The starting design was a nanobody set against a bacterial antibiotic biosynthesis monooxygenase, lying across a helical stretch and a neighboring strand. All structures and binding changes described here came from a computational model that evaluated predicted interfaces, not from measurements.

Target sequence: MIWRRRKEMVAVVAKIRVQEGKMEEALKSMRAFLPHVAQEEGTLLYTVNRDPSDPNLMVVIERYRDHAAFQAHASSPQMAEFFGKAQSFIAAPPELMLLEEIASA

Starting nanobody: QVQLQESGGGLVQAGGSLRLSCAKSGRNLINEVTGWFRQAPGKEREFVAAIEWDGDGPNYADSVKGRFTILRDKGMNTAYLQMNSLEPEDTAVYYCAAILLDTSKGTLELFWGQGTQVTVSS

Folding the sequences together gives this model.
Amino acid sequence: MIWRRRKEMVAVVAKIRVQEGKMEEALKSMRAFLPHVAQEEGTLLYTVNRDPSDPNLMVVIERYRDHAAFQAHASSPQMAEFFGKAQSFIAAPPELMLLEEIASA
Amino acid sequence: QVQLQESGGGLVQAGGSLRLSCAKSGRNLINEVTGWFRQAPGKEREFVAAIEWDGDGPNYADSVKGRFTILRDKGMNTAYLQMNSLEPEDTAVYYCAAILLDTSKGTLELFWGQGTQVTVSS
Repeated sequence: MIWRRRKEMVAVVAKIRVQEGKMEEALKSMRAFLPHVAQEEGTLLYTVNRDPSDPNLMVVIERYRDHAAFQAHASSPQMAEFFGKAQSFIAAPPELMLLEEIASA
Repeated sequence: QVQLQESGGGLVQAGGSLRLSCAKSGRNLINEVTGWFRQAPGKEREFVAAIEWDGDGPNYADSVKGRFTILRDKGMNTAYLQMNSLEPEDTAVYYCAAILLDTSKGTLELFWGQGTQVTVSS
């Protein structure tokens, strides 16, 4: 049943609009959060990216073993701490695409 | 819309206890976390405690571990912060926070209550 497990895998693209002049603060805060994310059992990929053509856009690309793993990440106390602090540097609520991974190489 | 109302704050002597409540109303609370933050005069708002909506695995700031307990009553859409062994350094406005994914907008939202004052006298 290997392919049924892959149908349950969740991918996320999170777009975080950062306030002008605050990208360094945002990166510092994200780097402080990443050690916790690295310890999450069901988080398979968590990359923090910036758009070279848009200096205020941070994009997080994420993969989770299943929906429950995504919920564990999103509802963790460390996520709550990070997101509460992030209110000082984000310009708008982050936009999330919550995706079902249907195939991979 | 999610709305949060804190209650239970007040004046208490050092070593005393208080229980804060956070009542939630509005949208379905599934897939969210409930947290408490506090802000002392002249300081930035800091994390105190959080608990998953399903009630497992609370986490605490190091400064309150062993003294504070966060609880949720799923049936009443209410979270509690039991604060024991209070110290003057716990004096702050305490805010309830809720984080949810708004699937209609595709956004991660944070909602704050208005805050409740806790004052711990020595």

Residues are numbered sequentially along each chain rather than by an antibody scheme, and every substitution is in the nanobody.

In CDR3, Ile99, Leu108 and Leu110 gathered around the target's Phe83, while Leu101 rested on its Leu98. The backbones of Gly106 and Leu108 hydrogen-bonded to those of target Leu96 and Pro94, respectively. CDR1, CDR2 and several aromatic framework residues covered the target from Ser75 to Gly84. This design was the first baseline, the running best on which each variant was built and against which it was compared.

Thr107Arg with Leu110Ile was predicted to be neutral. Ile110 kept the leucine's packing against target Phe83 and Gln87. Arg107 only grazed target Pro93, Pro94 and Glu95, where threonine had packed, and the nanobody's Glu109 lost its contact with Pro93. The pair was not carried forward.

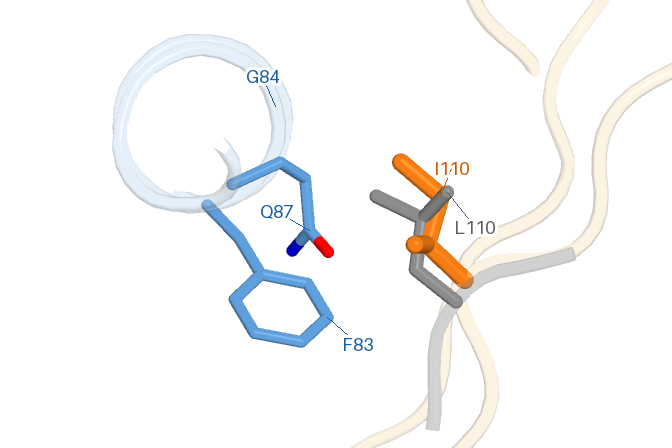
Leu110Ile beside target Phe83, Gly84 and Gln87, with the old side chain in gray, the new one in orange and the target's residues in blue. Here and below, any dashes link polar atoms that lie close in one sampled model; some don't hold up in repeat predictions, and the text doesn't count them.

Leu110Ser was expected to reduce affinity sharply. Leucine had covered target Phe83 and Gln87, but with serine the model found no reliable placement for the nanobody. A small polar side chain probably could not replace that hydrophobic surface.

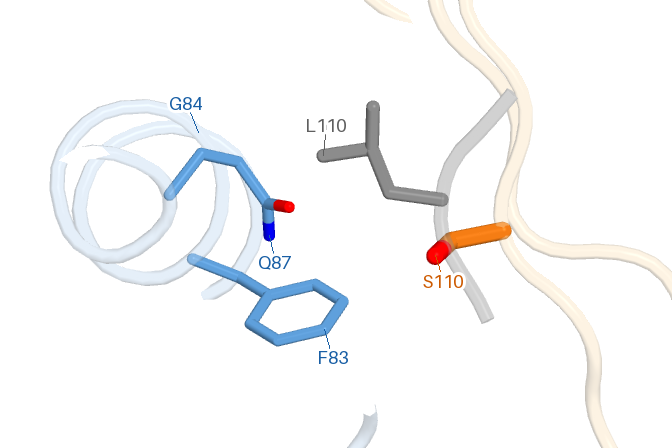
Leu110Ser, laid onto the earlier pose, near target Phe83, Gly84 and Gln87.

Ser104Glu, Gly106Gln and Leu110Ile together came out ahead in the prediction and formed the new baseline. Position 104 had no steady target contact before or after, Gln106 kept the backbone bond to target Leu96, and Ile110 packed as leucine had. The gains appeared in CDR2, where Glu52 hydrogen-bonded to target Ser75 and Asn59 to that residue's backbone. No single substitution could be given the credit.

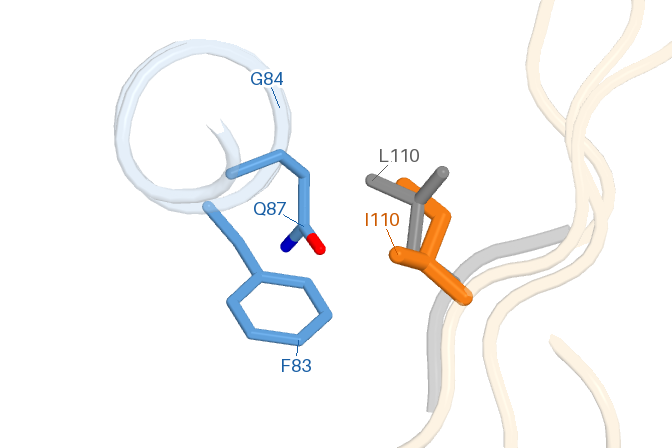
Leu110Ile with target Phe83, Gly84 and Gln87.

Glu32Leu, in CDR1, was predicted to be deleterious. Neither side chain made steady contact with the target, yet the bond from the nanobody's Glu52 to target Ser75 disappeared. Any effect was presumably indirect, and the glutamate stayed.

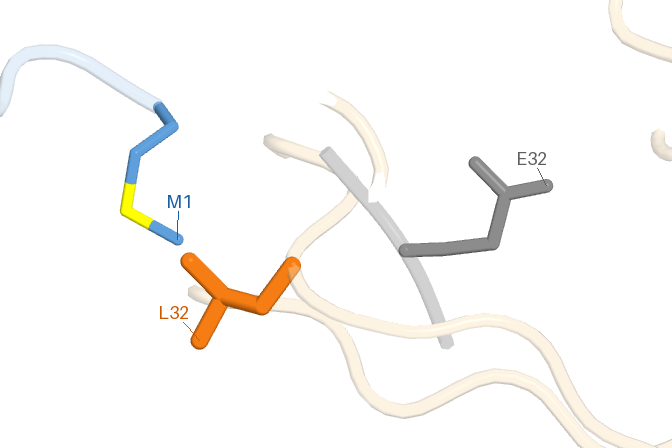
Glu32Leu shown with target Met1.

Ile110Thr fell far behind in the prediction. The packing on target Phe83 and Gln87 gave way to an uncertain binding arrangement. Threonine branches like isoleucine but is shorter and carries a hydroxyl, so branching alone seemed insufficient.

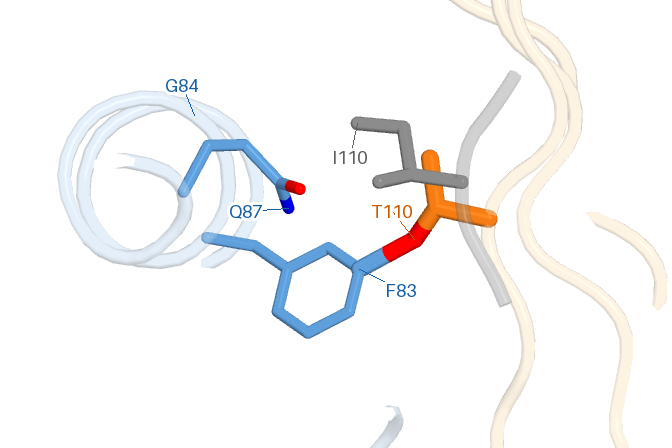
Ile110Thr beside target Phe83, Gly84 and Gln87.

With Thr107Asn, affinity was expected to drop. Threonine had lain against target Pro93, Pro94 and Glu95, whereas asparagine only brushed Pro94 and Leu96. The nanobody's Phe37 and Phe47 also lost contacts along the target helix, although Asn31, Val33 and Ala50 gained some. Weaker local packing may have contributed, but arginine had also loosened these contacts in a variant that came out level.

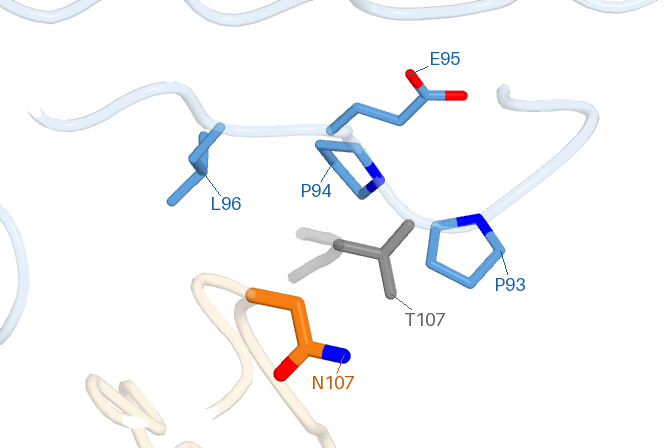
Thr107Asn against target Pro93, Pro94, Glu95 and Leu96.

Ile110Glu was predicted to be strongly deleterious, and the model could not settle on a pose. Isoleucine had offered hydrocarbon to target Phe83 and Gln87. Burying a carboxylate there would likely mean stripping away its water with no positive partner to compensate.

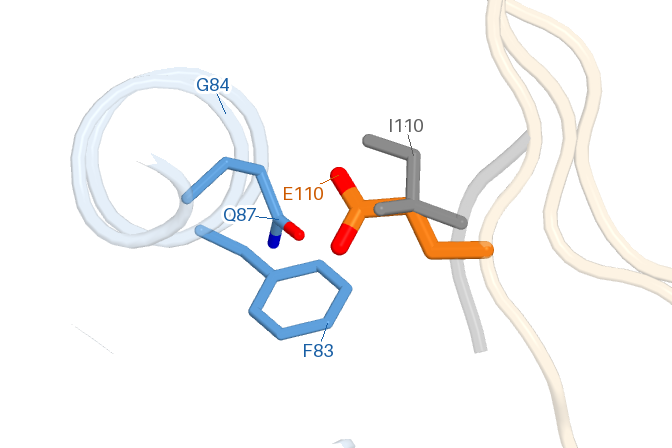
Ile110Glu, overlaid on the earlier pose, with target Phe83, Gly84 and Gln87.

Gln106Arg left predicted affinity essentially unchanged, and glutamine was retained. The backbone bond to target Leu96 survived, though the nanobody's Leu108 stopped packing on target Pro94. A bond between main chains can accommodate quite different side chains, which may explain the tolerance.

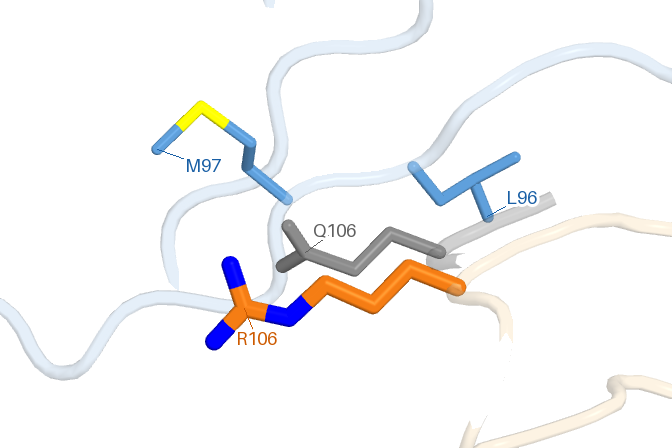
Gln106Arg next to target Leu96 and Met97.

The combination of Thr107Val, Leu108Ile and Ile110Tyr came out far behind in the prediction, with no dependable pose. The original residues had spanned target Phe83, Gln87 and Pro93 through Glu95. Altered branching at 108 or a bulky ring at 110 might have spoiled the fit, but the three effects could not be separated.

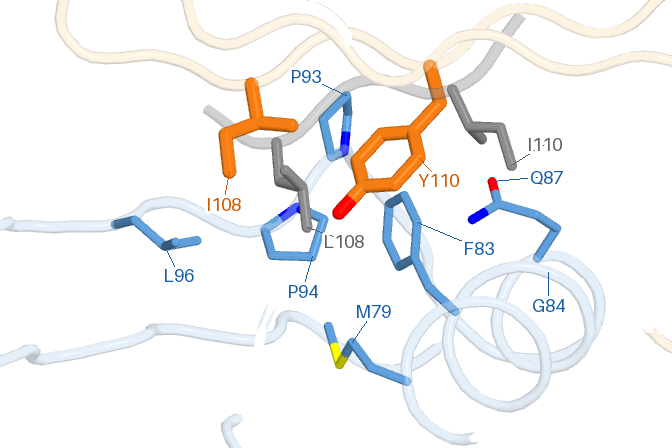
Leu108Ile and Ile110Tyr, laid onto the earlier pose, among target residues including Phe83, Gln87 and Pro94.

Ile110Val was expected to reduce affinity greatly. Valine is hydrophobic and only one carbon smaller, yet the model no longer placed the nanobody with confidence. Packing against target Phe83 and Gln87 apparently required the reach of leucine or isoleucine as well as their nonpolar character.

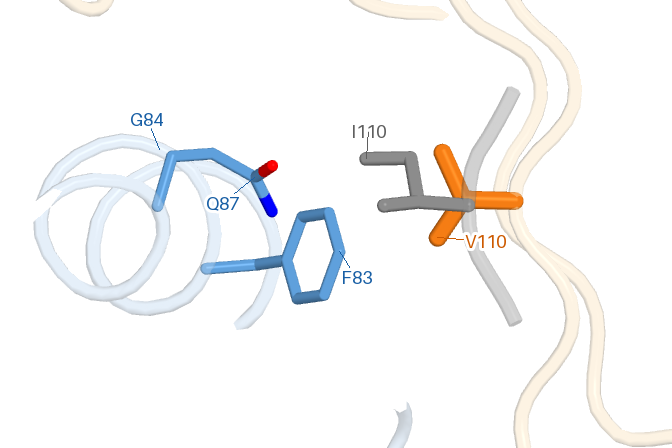
Ile110Val facing target Phe83, Gly84 and Gln87.

Asn59Thr, Gln106Tyr and Ile110Asn were jointly predicted to be highly deleterious. The original residues had contacted target Ser75 and Pro77, Leu96, and Phe83 and Gln87, respectively, and the variant had no convincing pose. Polar Asn110 was a plausible cause given the earlier results there, though it was not tested alone.

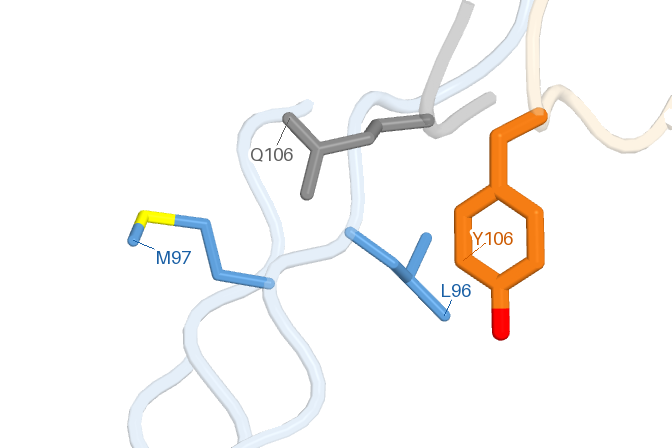
Gln106Tyr, superimposed on the earlier pose, near target Leu96 and Met97.

For Ile99Arg with Thr107Ser, the expected loss of affinity was large, and the complex could not be modelled reliably. Ile99 had packed on target Phe83, and Thr107 on target Pro93 through Glu95. A long, charged arginine may have disrupted the hydrophobic cluster, but the loss of threonine's methyl group could also have mattered.

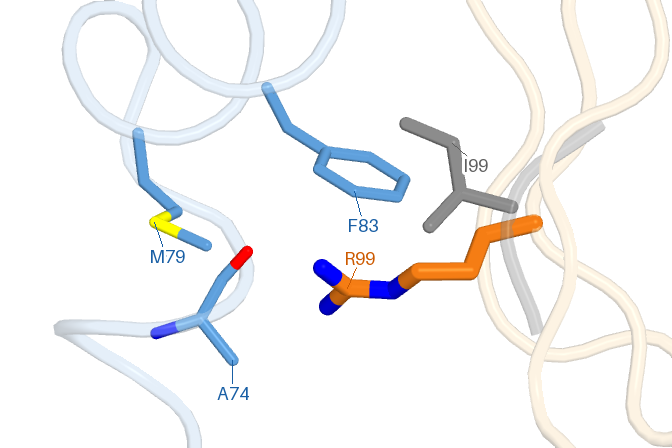
Ile99Arg, laid onto the earlier pose, with target Ala74, Met79 and Phe83.

Thr107Val, Leu108His and Glu109Ile together trailed far behind in the prediction. This segment had lined target Pro93 through Glu95, with Leu108 also reaching Phe83, and its replacement left the pose undetermined. A polar ring at 108 seemed ill-suited to that nonpolar surface, although its effect was not isolated.

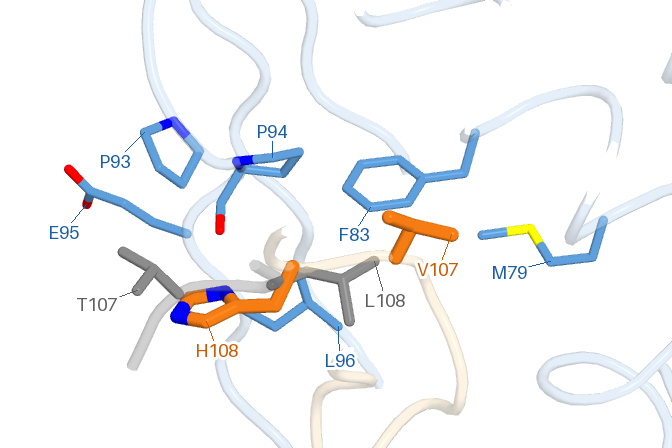
Leu108His and Thr107Val, overlaid on the earlier pose, near target Met79, Phe83 and Pro93 through Leu96.

Leu101Ser was predicted to be severely deleterious. In this baseline, leucine packed on target Leu96, while serine made only glancing contact with target Gln71 and Ala74. The nanobody shifted, trading some framework contacts for ones in CDR1 and CDR2. Those apparently did not make up for a lost hydrophobic anchor.

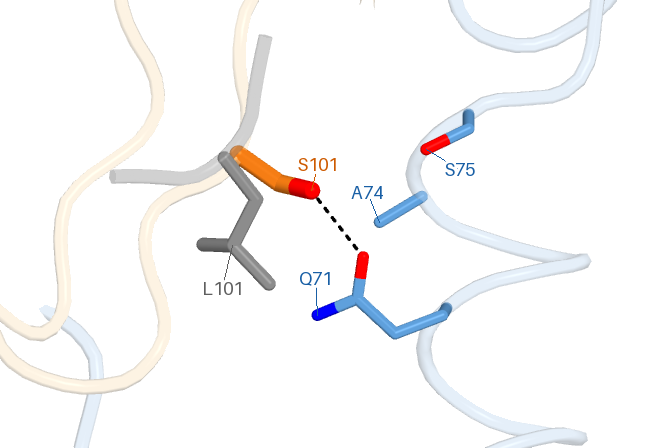
Leu101Ser, with the old binder laid onto the new pose, beside target Gln71, Ala74 and Ser75.

Leu108Met was expected to enhance affinity and became the baseline. Leucine had packed on target Phe83 and Pro94 and made a backbone bond to the latter. Methionine gave up the Pro94 interactions and packed on target Met79 and Phe83, perhaps because its flexible, unbranched chain reached further toward the helix.

The pose shifted too. The nanobody's Asn31, Val33 and Ala50 gained contacts with target Ser75, Ala80 and Pro77, respectively, while Phe37 and Phe47 lost some of theirs. Similar exchanges had accompanied Thr107Asn and Leu101Ser, so the methionine's own fit was the likelier explanation.

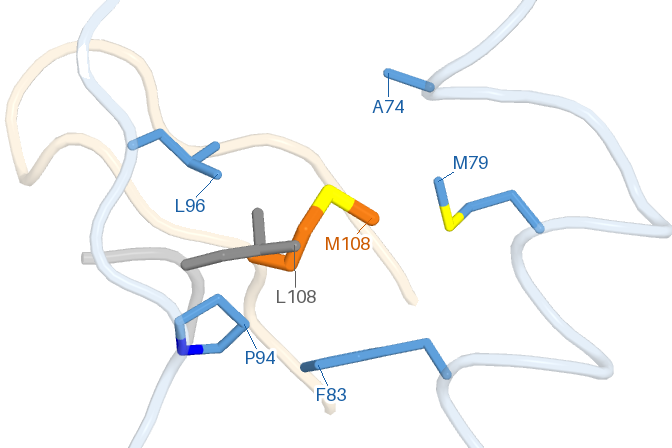
Leu108Met among target Ala74, Met79, Phe83, Pro94 and Leu96.

Glu52Ser was predicted to be beneficial and was carried forward. In the shifted pose, the glutamate packed on target Pro77 and no longer bonded to Ser75. Serine kept that packing, and the nanobody's Val33 gained contact with target Ser76. Removing a bulky, charged group with no partner may have let the surfaces sit closer.

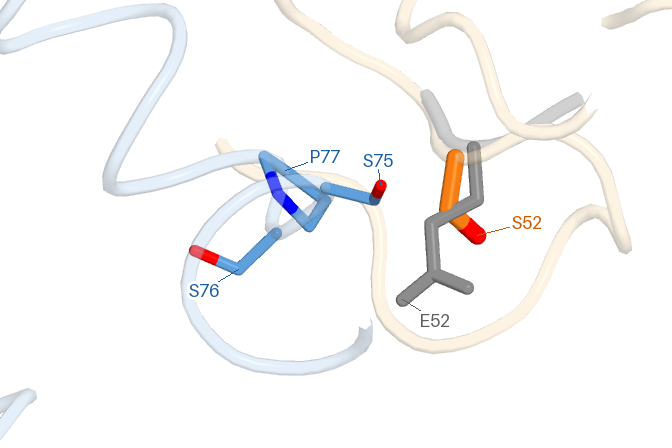
Glu52Ser near target Ser75, Ser76 and Pro77.

Leu101Ser, made on this newer baseline, came out far behind in the prediction. Leucine now rested on target Phe70 and Ala74, whereas serine only skimmed those residues and Gln71. Across both poses, position 101 appeared to need a sizeable hydrophobic side chain.

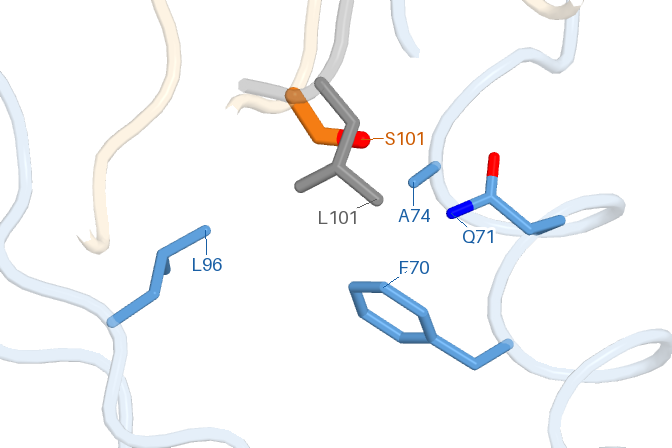
Leu101Ser with target Phe70, Gln71, Ala74 and Leu96.

Pro58Thr with Glu109Leu was expected to enhance affinity, and both were kept. Position 58 still only brushed target Pro77, and now Gln78, while position 109 remained at the fringe of target Phe83. Elsewhere, the nanobody's Asn59 gained a hydrogen bond to the backbone of target Pro77, and Met108 added packing on target Pro94. The benefit may thus have come through neighboring residues, with neither substitution's share known.

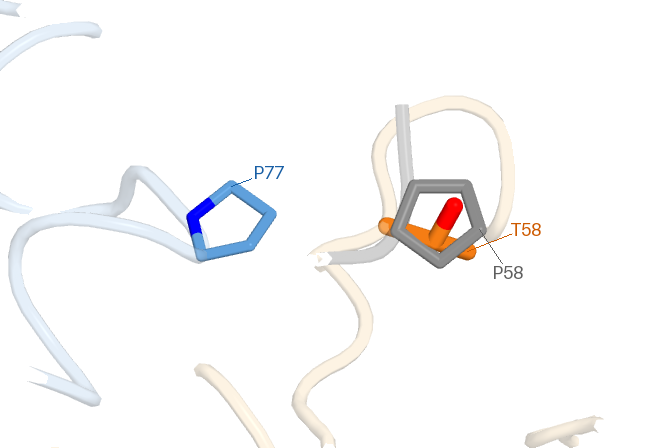
Pro58Thr beside target Pro77.

That variant was the best overall, carrying Glu52Ser, Pro58Thr, Ser104Glu, Gly106Gln, Leu108Met, Glu109Leu and Leu110Ile. It came out far ahead of the starting design in the prediction, with a confidently modelled interface.

Final nanobody: QVQLQESGGGLVQAGGSLRLSCAKSGRNLINEVTGWFRQAPGKEREFVAAISWDGDGTNYADSVKGRFTILRDKGMNTAYLQMNSLEPEDTAVYYCAAILLDTEKQTMLIFWGQGTQVTVSS

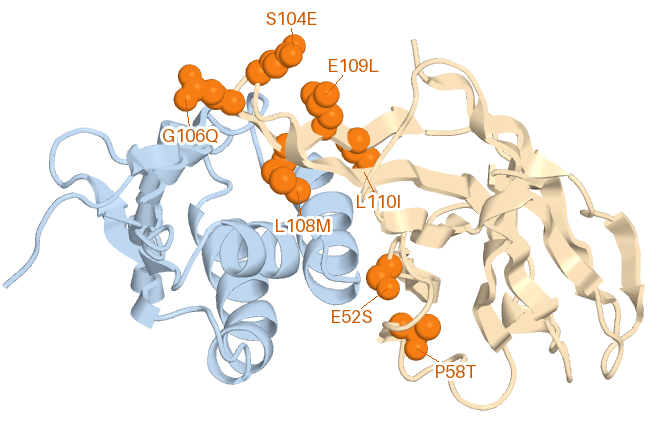
The whole final complex, with the target in pale blue, the nanobody in pale orange and the side chains that differ from the start as orange spheres.

For this target, the predictions favored a hydrophobic CDR3 cluster around its Phe83. That meant isoleucine at nanobody position 99, methionine over leucine at 108 to reach target Met79, and leucine or isoleucine at 110. Leu101 supplied another anchor, finally against target Phe70 and Ala74. Along the target strand, the backbone bond from position 106 persisted with glycine, glutamine or arginine, while threonine was preferred to asparagine at 107. Around target Pro77, the predictions favored a small serine at 52, and the best design kept Asn59, hydrogen-bonded to target Pro77 and Glu81.

They disfavored shorter, polar or charged side chains at 110, even valine, as well as serine at 101 and leucine at 32. Arginine at 99 and histidine at 108 were suspect, though tried only in combinations. One possible repulsion, between the nanobody's Glu44 and the target's Glu25, remained untested.